A nanobody against a Pseudomonas DUF596 domain-containing protein

Target, the DUF596 domain-containing protein: MNTINDDLYNLILESAYGFDTGSLWLSILNEFPDESLDNRKEIFLDVMSRLLKEGKARLALQVYLEGSTDDQINQFRDAWPQWDDIDEDTFWVRKDGVACTPGGLVWVYENGAEVWT

Starting nanobody, numbered sequentially along the chain: QVQLVETGGGLVQTGGSLRLSCKASGRTDSIFAMGWFRQAPGKERDFVAKIYRRFRLSTYADSVKGRFTISRDNASNMVYLLMNNLKPEDTAVYYCAAGDGFRGYSREPESYDYWGQGTQVTVSS

Co-folded model of the target and the binder:
Amino acid sequence: MNTINDDLYNLILESAYGFDTGSLWLSILNEFPDESLDNRKEIFLDVMSRLLKEGKARLALQVYLEGSTDDQINQFRDAWPQWDDIDEDTFWVRKDGVACTPGGLVWVYENGAEVWT
Amino acid sequence: QVQLVETGGGLVQTGGSLRLSCKASGRTDSIFAMGWFRQAPGKERDFVAKIYRRFRLSTYADSVKGRFTISRDNASNMVYLLMNNLKPEDTAVYYCAAGDGFRGYSREPESYDYWGQGTQVTVSS
């Protein structure tokens, strides 16, 4: 899967900026209705990696995640459920309704504010 | 604080079509997802379809994909379910449901906060 260009990145963020990882996933599903789930997963991880590298977001689960951007993205890869275990729009919410991502988005604004989702 | 009212149920022959409507009223600004569930006699309430308020995304149970279409009109707070090529196994009471926040990602009925009274759909052979 090729890295998405700036126009597609910005389009995804129109509905996802300031919201949780689930909204990011839904934005990607909405913009790429013909892509495979595996390719949508890679787009999700690419967008997340870019947000972290650009300093626009951080990841936290009660406390900020540690490690490099790649280390944190690999936590999502390692935690990613099998497609047979979830519906396509609920991959990060287990069948019992409990969120299971390794971290949630914390948005970093130009004034230095960090807003947890 | 959200009220949901379904209309459009009825009796139809196999292969026929119906359109269900759901009007949401009250404090609708917090609704994240709206959808349809159905309950056949002696069975649990099953997911049919949902649509997200902030996205142009609709999702469907496998059993209705290609036959049912969910749509919305945000200006009127209406959600519709167009049911084509109906089968006897589609016979059920259809419920409109709405969920706010994170729980609206789930397809489990327990995750939805608001429910309509239901409308009967009967598909004769």

Every structure and outcome here is a computed prediction, and none is a laboratory measurement.

The first trial changes the binder's arginine 107 to lysine. This CDR3 arginine rests against the target's Asp87 and forms salt bridges with Asp87 and Asp89. The predicted consequence is weakened binding, so the starting nanobody remains the working design. Lysine only grazes Asp87, and the binder's Tyr52 and Thr59 stop packing against Asp89. Charge alone seems insufficient: arginine's broad guanidinium group is probably better at spanning neighboring carboxylates.

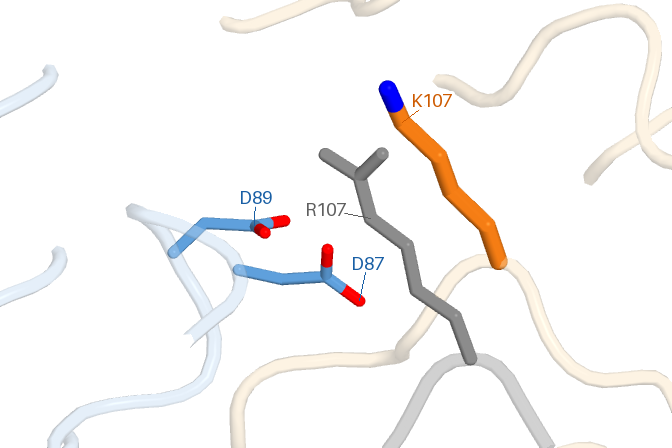
Arginine 107 to lysine near target Asp87 and Asp89, with the old side chain gray, the new one orange and target residues blue. Dashes in these pictures mark polar contacts in a single prediction; some don't hold up in repeat predictions, and the text doesn't count them.

The next trial changes threonine 59 to tyrosine in CDR2, where threonine packs and hydrogen-bonds with the target's Asp89. Predicted binding goes up, and the change enters the working design. Tyrosine lies against both Glu88 and Asp89 and hydrogen-bonds to Glu88, while the binder's Phe55 and Leu57 gain contact with target Asn30. The longer side chain probably helps by covering more of this acidic loop.

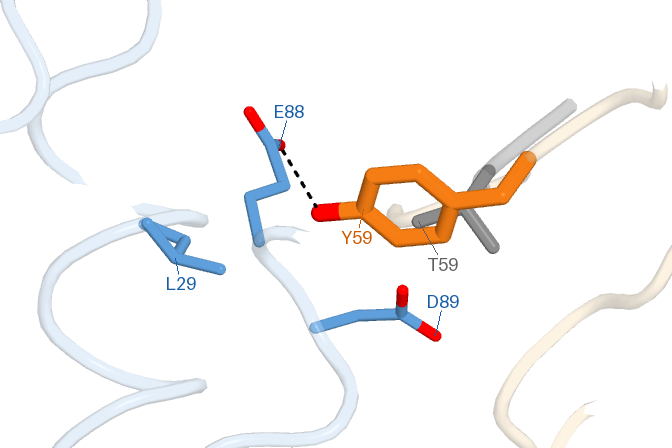
Threonine 59 to tyrosine, with target Leu29, Glu88 and Asp89.

Tyrosine 59 to isoleucine is paired with arginine 107 to lysine, altering the binder's contacts with the target's Asp87, Glu88 and Asp89. Set against the working design, the variant is predicted to bind less well and is dropped. Isoleucine touches only Asp89, and lysine pairs only with Asp87. Both give up polar contacts, but since the lysine is unfavorable alone, isoleucine's share is uncertain.

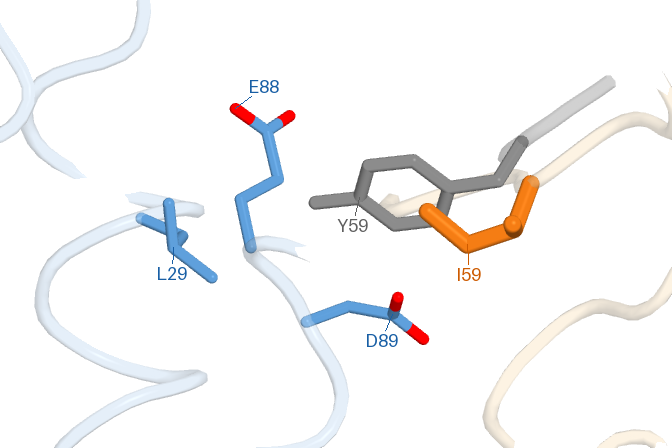
Tyrosine 59 to isoleucine, with target Leu29, Glu88 and Asp89.

Tyrosine 52 to aspartate replaces a CDR2 ring that lies against the target's Leu26 and Asp89 and hydrogen-bonds to the latter. For predicted binding, the change is severely detrimental and is not kept. The complex can no longer be modelled with confidence. Losing the ring probably leaves a gap, and a negative charge beside Asp89 may add repulsion.

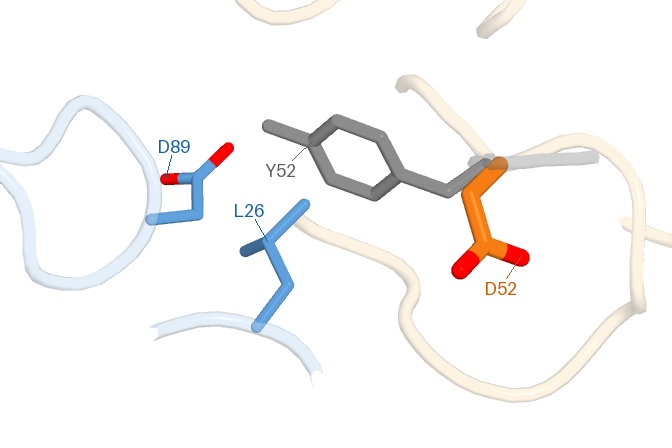
Tyrosine 52 to aspartate, laid onto the earlier design's pose, with target Leu26 and Asp89.

One trial combines arginine 54 to histidine in CDR2 with glutamate 108 to arginine in CDR3. Arg54 lies against the target's Phe19 and hydrogen-bonds to Ser23 and the backbone of Ser15, whereas Glu108 just brushes target Lys95. After these changes the predicted affinity is lower, and neither is kept. Histidine makes no lasting contact, while Arg108 hydrogen-bonds to the Lys95 backbone. Histidine's shorter reach is a plausible cause, although the trial cannot separate the changes.

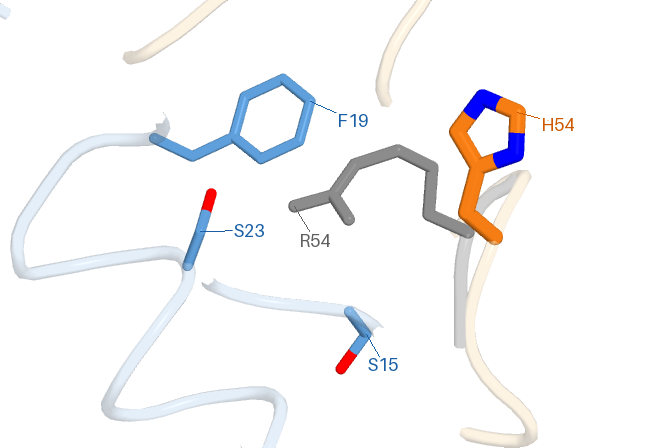
Arginine 54 to histidine, with target Ser15, Phe19 and Ser23.

Phenylalanine 32 to glutamine in CDR1 comes with phenylalanine 102 to tyrosine in CDR3. The old rings rest on the target's Leu26 and Val93, respectively. The pair is computed to favor binding, and both join the working design. Gln32 hydrogen-bonds to target Ser23, and Tyr102 lies against Asp20, Val93 and Ala99 while hydrogen-bonding to Thr21. The binder's Arg103 also gains a bond to the Asp96 backbone. Polar groups seem to suit this partly polar surface, though this trial alone credits neither change.

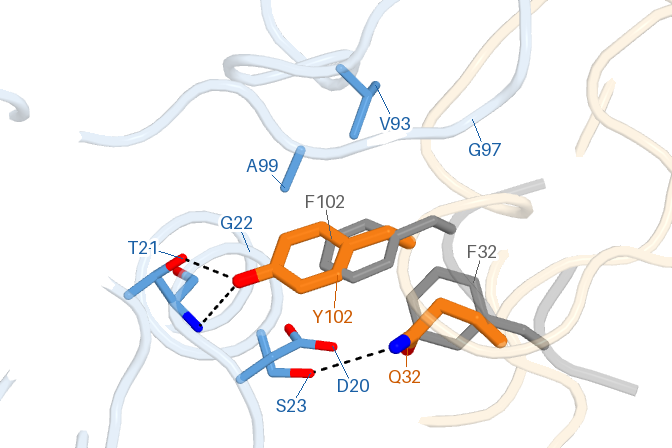
Phenylalanine 102 to tyrosine and phenylalanine 32 to glutamine, with target Asp20, Thr21, Ser23, Val93 and Ala99.

Tyrosine 52 to asparagine puts a neutral amide where the ring meets the target's Leu26 and Asp89. The predicted consequence is greatly weakened binding, and tyrosine stays. Again no reliable arrangement of the complex emerges. Because asparagine is uncharged, repulsion cannot be the whole explanation at this position, and the ring's bulk and reach probably matter.

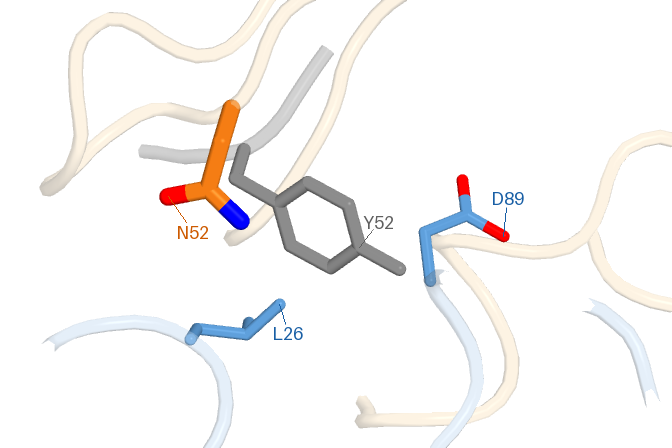
Tyrosine 52 to asparagine, with target Leu26 and Asp89.

Arginine 54 to tyrosine, made alone, replaces the side chain that engages the target's Ser15, Phe19 and Ser23. Predicted binding falls steeply, so arginine is retained. The variant has no dependable bound structure to inspect. A rigid ring presumably cannot reproduce the hydrogen bonds of a long, flexible arginine, which also fits the histidine result.

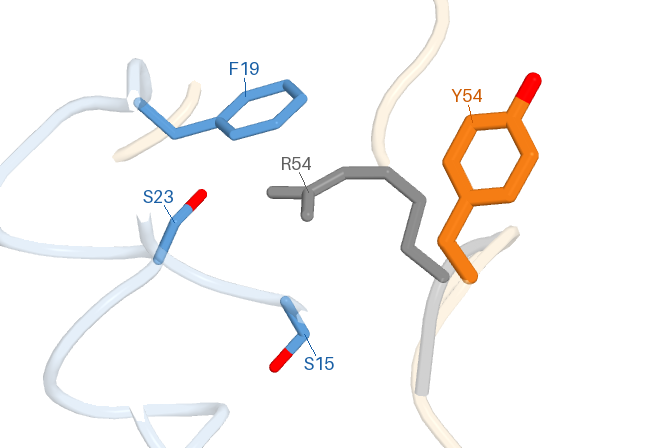
Arginine 54 to tyrosine, laid onto the earlier design's pose, with target Ser15, Phe19 and Ser23.

Tyrosine 102 to tryptophan enlarges the ring that contacts the target's Asp20, Thr21, Val93 and Ala99. In predicted binding the variant is about level with the working design, which keeps its tyrosine. Tryptophan holds on to Val93 and Ala99 but loses Asp20 and the bond to Thr21. The nonpolar contact may be the part that counts.

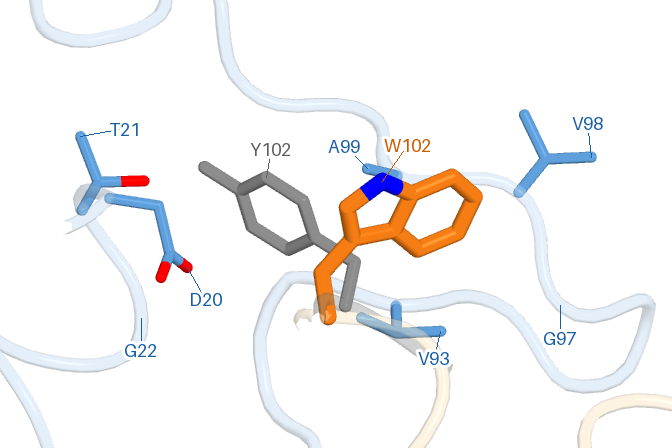
Tyrosine 102 to tryptophan, with target Asp20, Thr21, Val93 and Ala99.

Within CDR3, tyrosine 105 to alanine is combined with glutamate 110 to arginine. Tyr105 hydrogen-bonds to the target's Asp20 and Ser23 and packs against Asp20, Gly22, Leu26, Thr90 and Val93, while Glu110 only skims target Lys95. As far as predicted binding goes, the pair is detrimental and is set aside. Alanine scarcely reaches Thr90, Arg110 bonds to the Asp96 backbone, and the nanobody shifts on the target. Emptying a well-connected position is a likely cause, though the arginine may contribute.

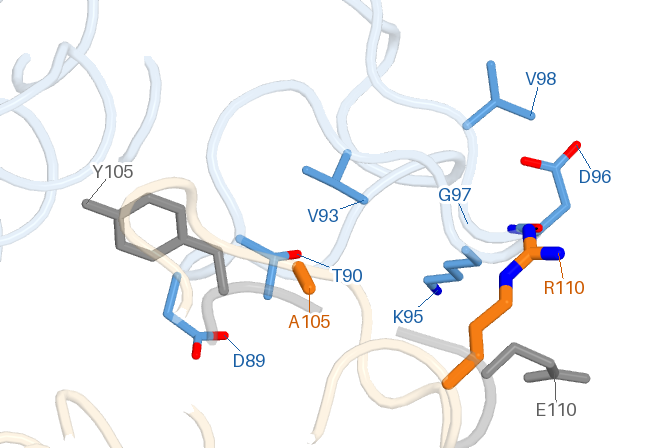
Tyrosine 105 to alanine and glutamate 110 to arginine, with target Thr90, Val93, Lys95 and Asp96.

Another trial joins phenylalanine 55 to tyrosine with tyrosine 105 to leucine. Phe55, in CDR2, lies along the target's helical residues Ser15, Ser23, Leu26, Ser27 and Asn30, and Tyr105 sits between Gly22 and Thr90. Afterward the predicted affinity is much lower, and both changes are discarded. Tyr55 keeps most of the packing and bonds to the Ser23 backbone, but Leu105 touches only Leu26. Leucine's inability to hydrogen-bond through its side chain may be responsible, although neither change is tested alone.

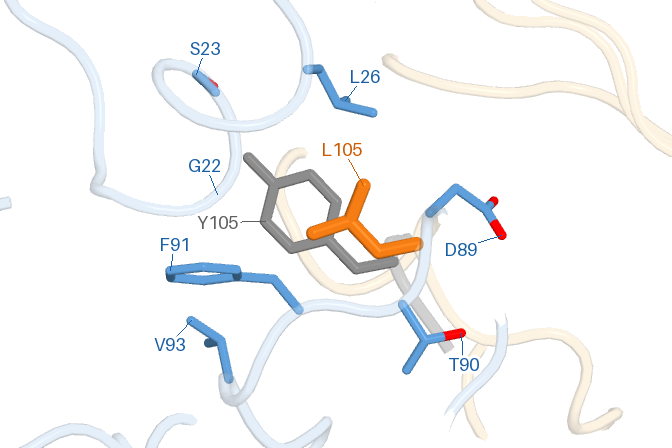
Tyrosine 105 to leucine, with target Gly22, Ser23, Leu26, Thr90 and Val93.

Serine 106 to aspartate alters a CDR3 residue in light contact with the target's Thr90, Val93, Arg94 and Lys95. The change is predicted to be strongly unfavorable, and serine stays. Aspartate presses against Thr90, while the binder's Phe55, Tyr102 and Arg103 lose contacts with Ser23, Ala99 and Asp96, respectively. A larger, charged group may fit poorly here and disturb the loop, though the contacts do not settle the cause.

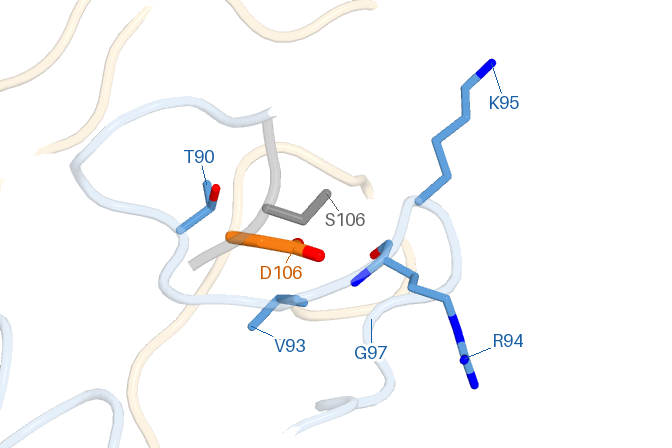
Serine 106 to aspartate, with target Thr90, Val93, Arg94 and Lys95.

Glycine 101 to lysine adds a side chain where CDR3 only grazes the target's Asp20. The predicted consequence is roughly preserved binding, and the working design is unchanged. Lysine finds no stable partner, and a backbone hydrogen bond between binder Ser111 and target Lys95 disappears. An opposite charge nearby apparently offers little unless the groups actually meet.

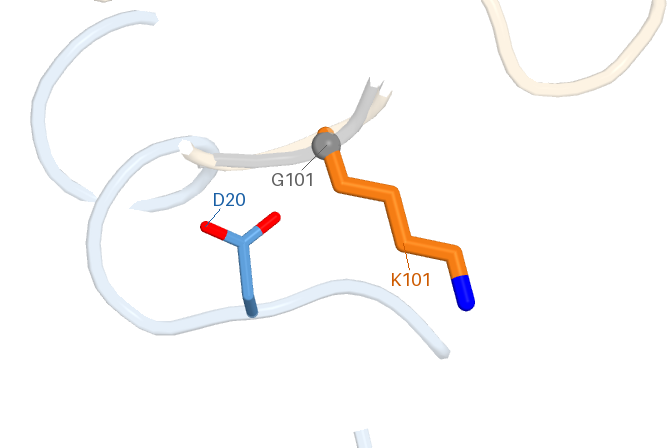
Glycine 101 to lysine, with target Asp20.

Tyrosine 102 to phenylalanine removes the hydroxyl from the residue that bonds to the target's Thr21. Predicted binding stays about where it is, and tyrosine is kept. Phenylalanine still lies against Asp20, Val93 and Ala99, so the hydrogen bond appears dispensable. Since this restores the original residue, it also suggests that Gln32 supplies most of the earlier paired gain.

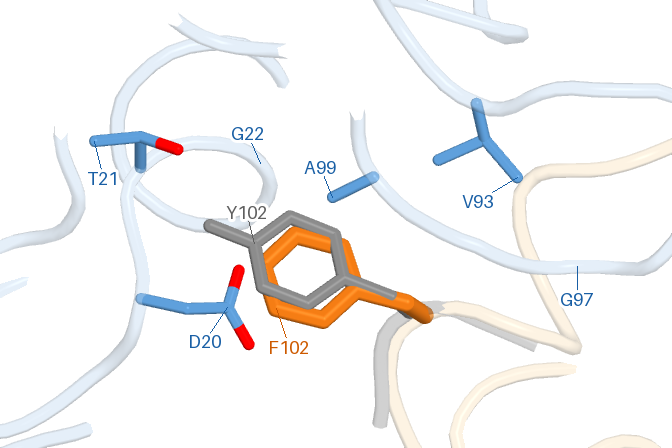
Tyrosine 102 to phenylalanine, with target Asp20, Thr21, Val93 and Ala99.

Tyrosine 52 to alanine cuts the side chain touching the target's Leu26 and Asp89 down to a methyl group. The variant's predicted binding is far inferior to that of the working design, which stands. No convincing complex is found. Small charged, polar and nonpolar replacements all fare alike, suggesting that tyrosine is needed to span the target's helix and acidic loop.

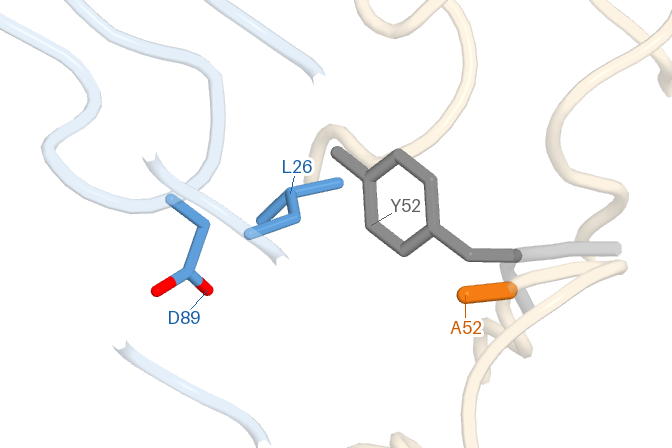
Tyrosine 52 to alanine, with target Leu26 and Asp89.

Tyrosine 105 to glutamine replaces the ring that bonds to the target's Asp20 and Ser23 and packs among Gly22, Leu26, Thr90 and Val93. For predicted binding the change is beneficial, and it is carried forward. Glutamine hydrogen-bonds to the backbones of Gly22 and Asp89, bonds through its own backbone to Thr90, and still packs against Gly22, Leu26 and Thr90. The binder's Gln32 also gains contact with Leu26. Together with the alanine and leucine variants, this suggests that the site rewards hydrogen bonding with sufficient reach and does not require a ring.

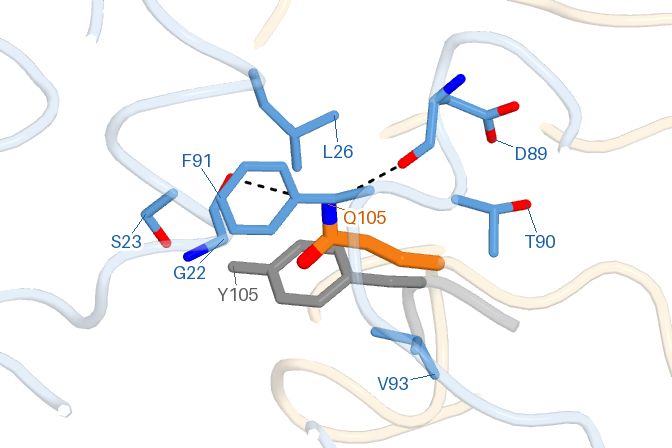
Tyrosine 105 to glutamine, with target Gly22, Leu26, Asp89 and Thr90.

The best design overall carries Gln32, Tyr59, Tyr102 and Gln105. Its interface is modelled with confidence, and it is predicted to bind far better than the starting nanobody.

Final sequence: QVQLVETGGGLVQTGGSLRLSCKASGRTDSIQAMGWFRQAPGKERDFVAKIYRRFRLSYYADSVKGRFTISRDNASNMVYLLMNNLKPEDTAVYYCAAGDGYRGQSREPESYDYWGQGTQVTVSS

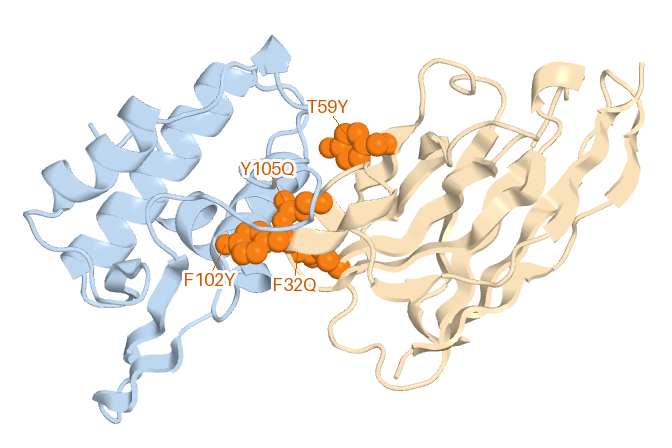
The final complex, with the target pale blue, the binder pale orange and side chains that differ from the start as orange spheres.

The predictions favor a binder that joins the target's helix around Ser23 and Leu26 to its acidic loop at Asp87 to Asp89. On the binder, Tyr52 and Gln105 span that gap, one with a ring and the other with an amide that reaches the target's backbone. The acidic loop is best met by arginine at 107 and tyrosine at 59, alongside Lys50, which pairs with Asp89 but is never varied. On the helical side, the predictions favor arginine at 54 and glutamine at 32, with Phe55 and Leu57 supplying nonpolar packing. Position 102 accepts any aromatic ring tried against target Val93 and Ala99.

The predictions argue against small residues at 52, rings at 54, lysine at 107 and aspartate at 106. Less certainly, because they appear only in paired changes, they also disfavor alanine and leucine at 105.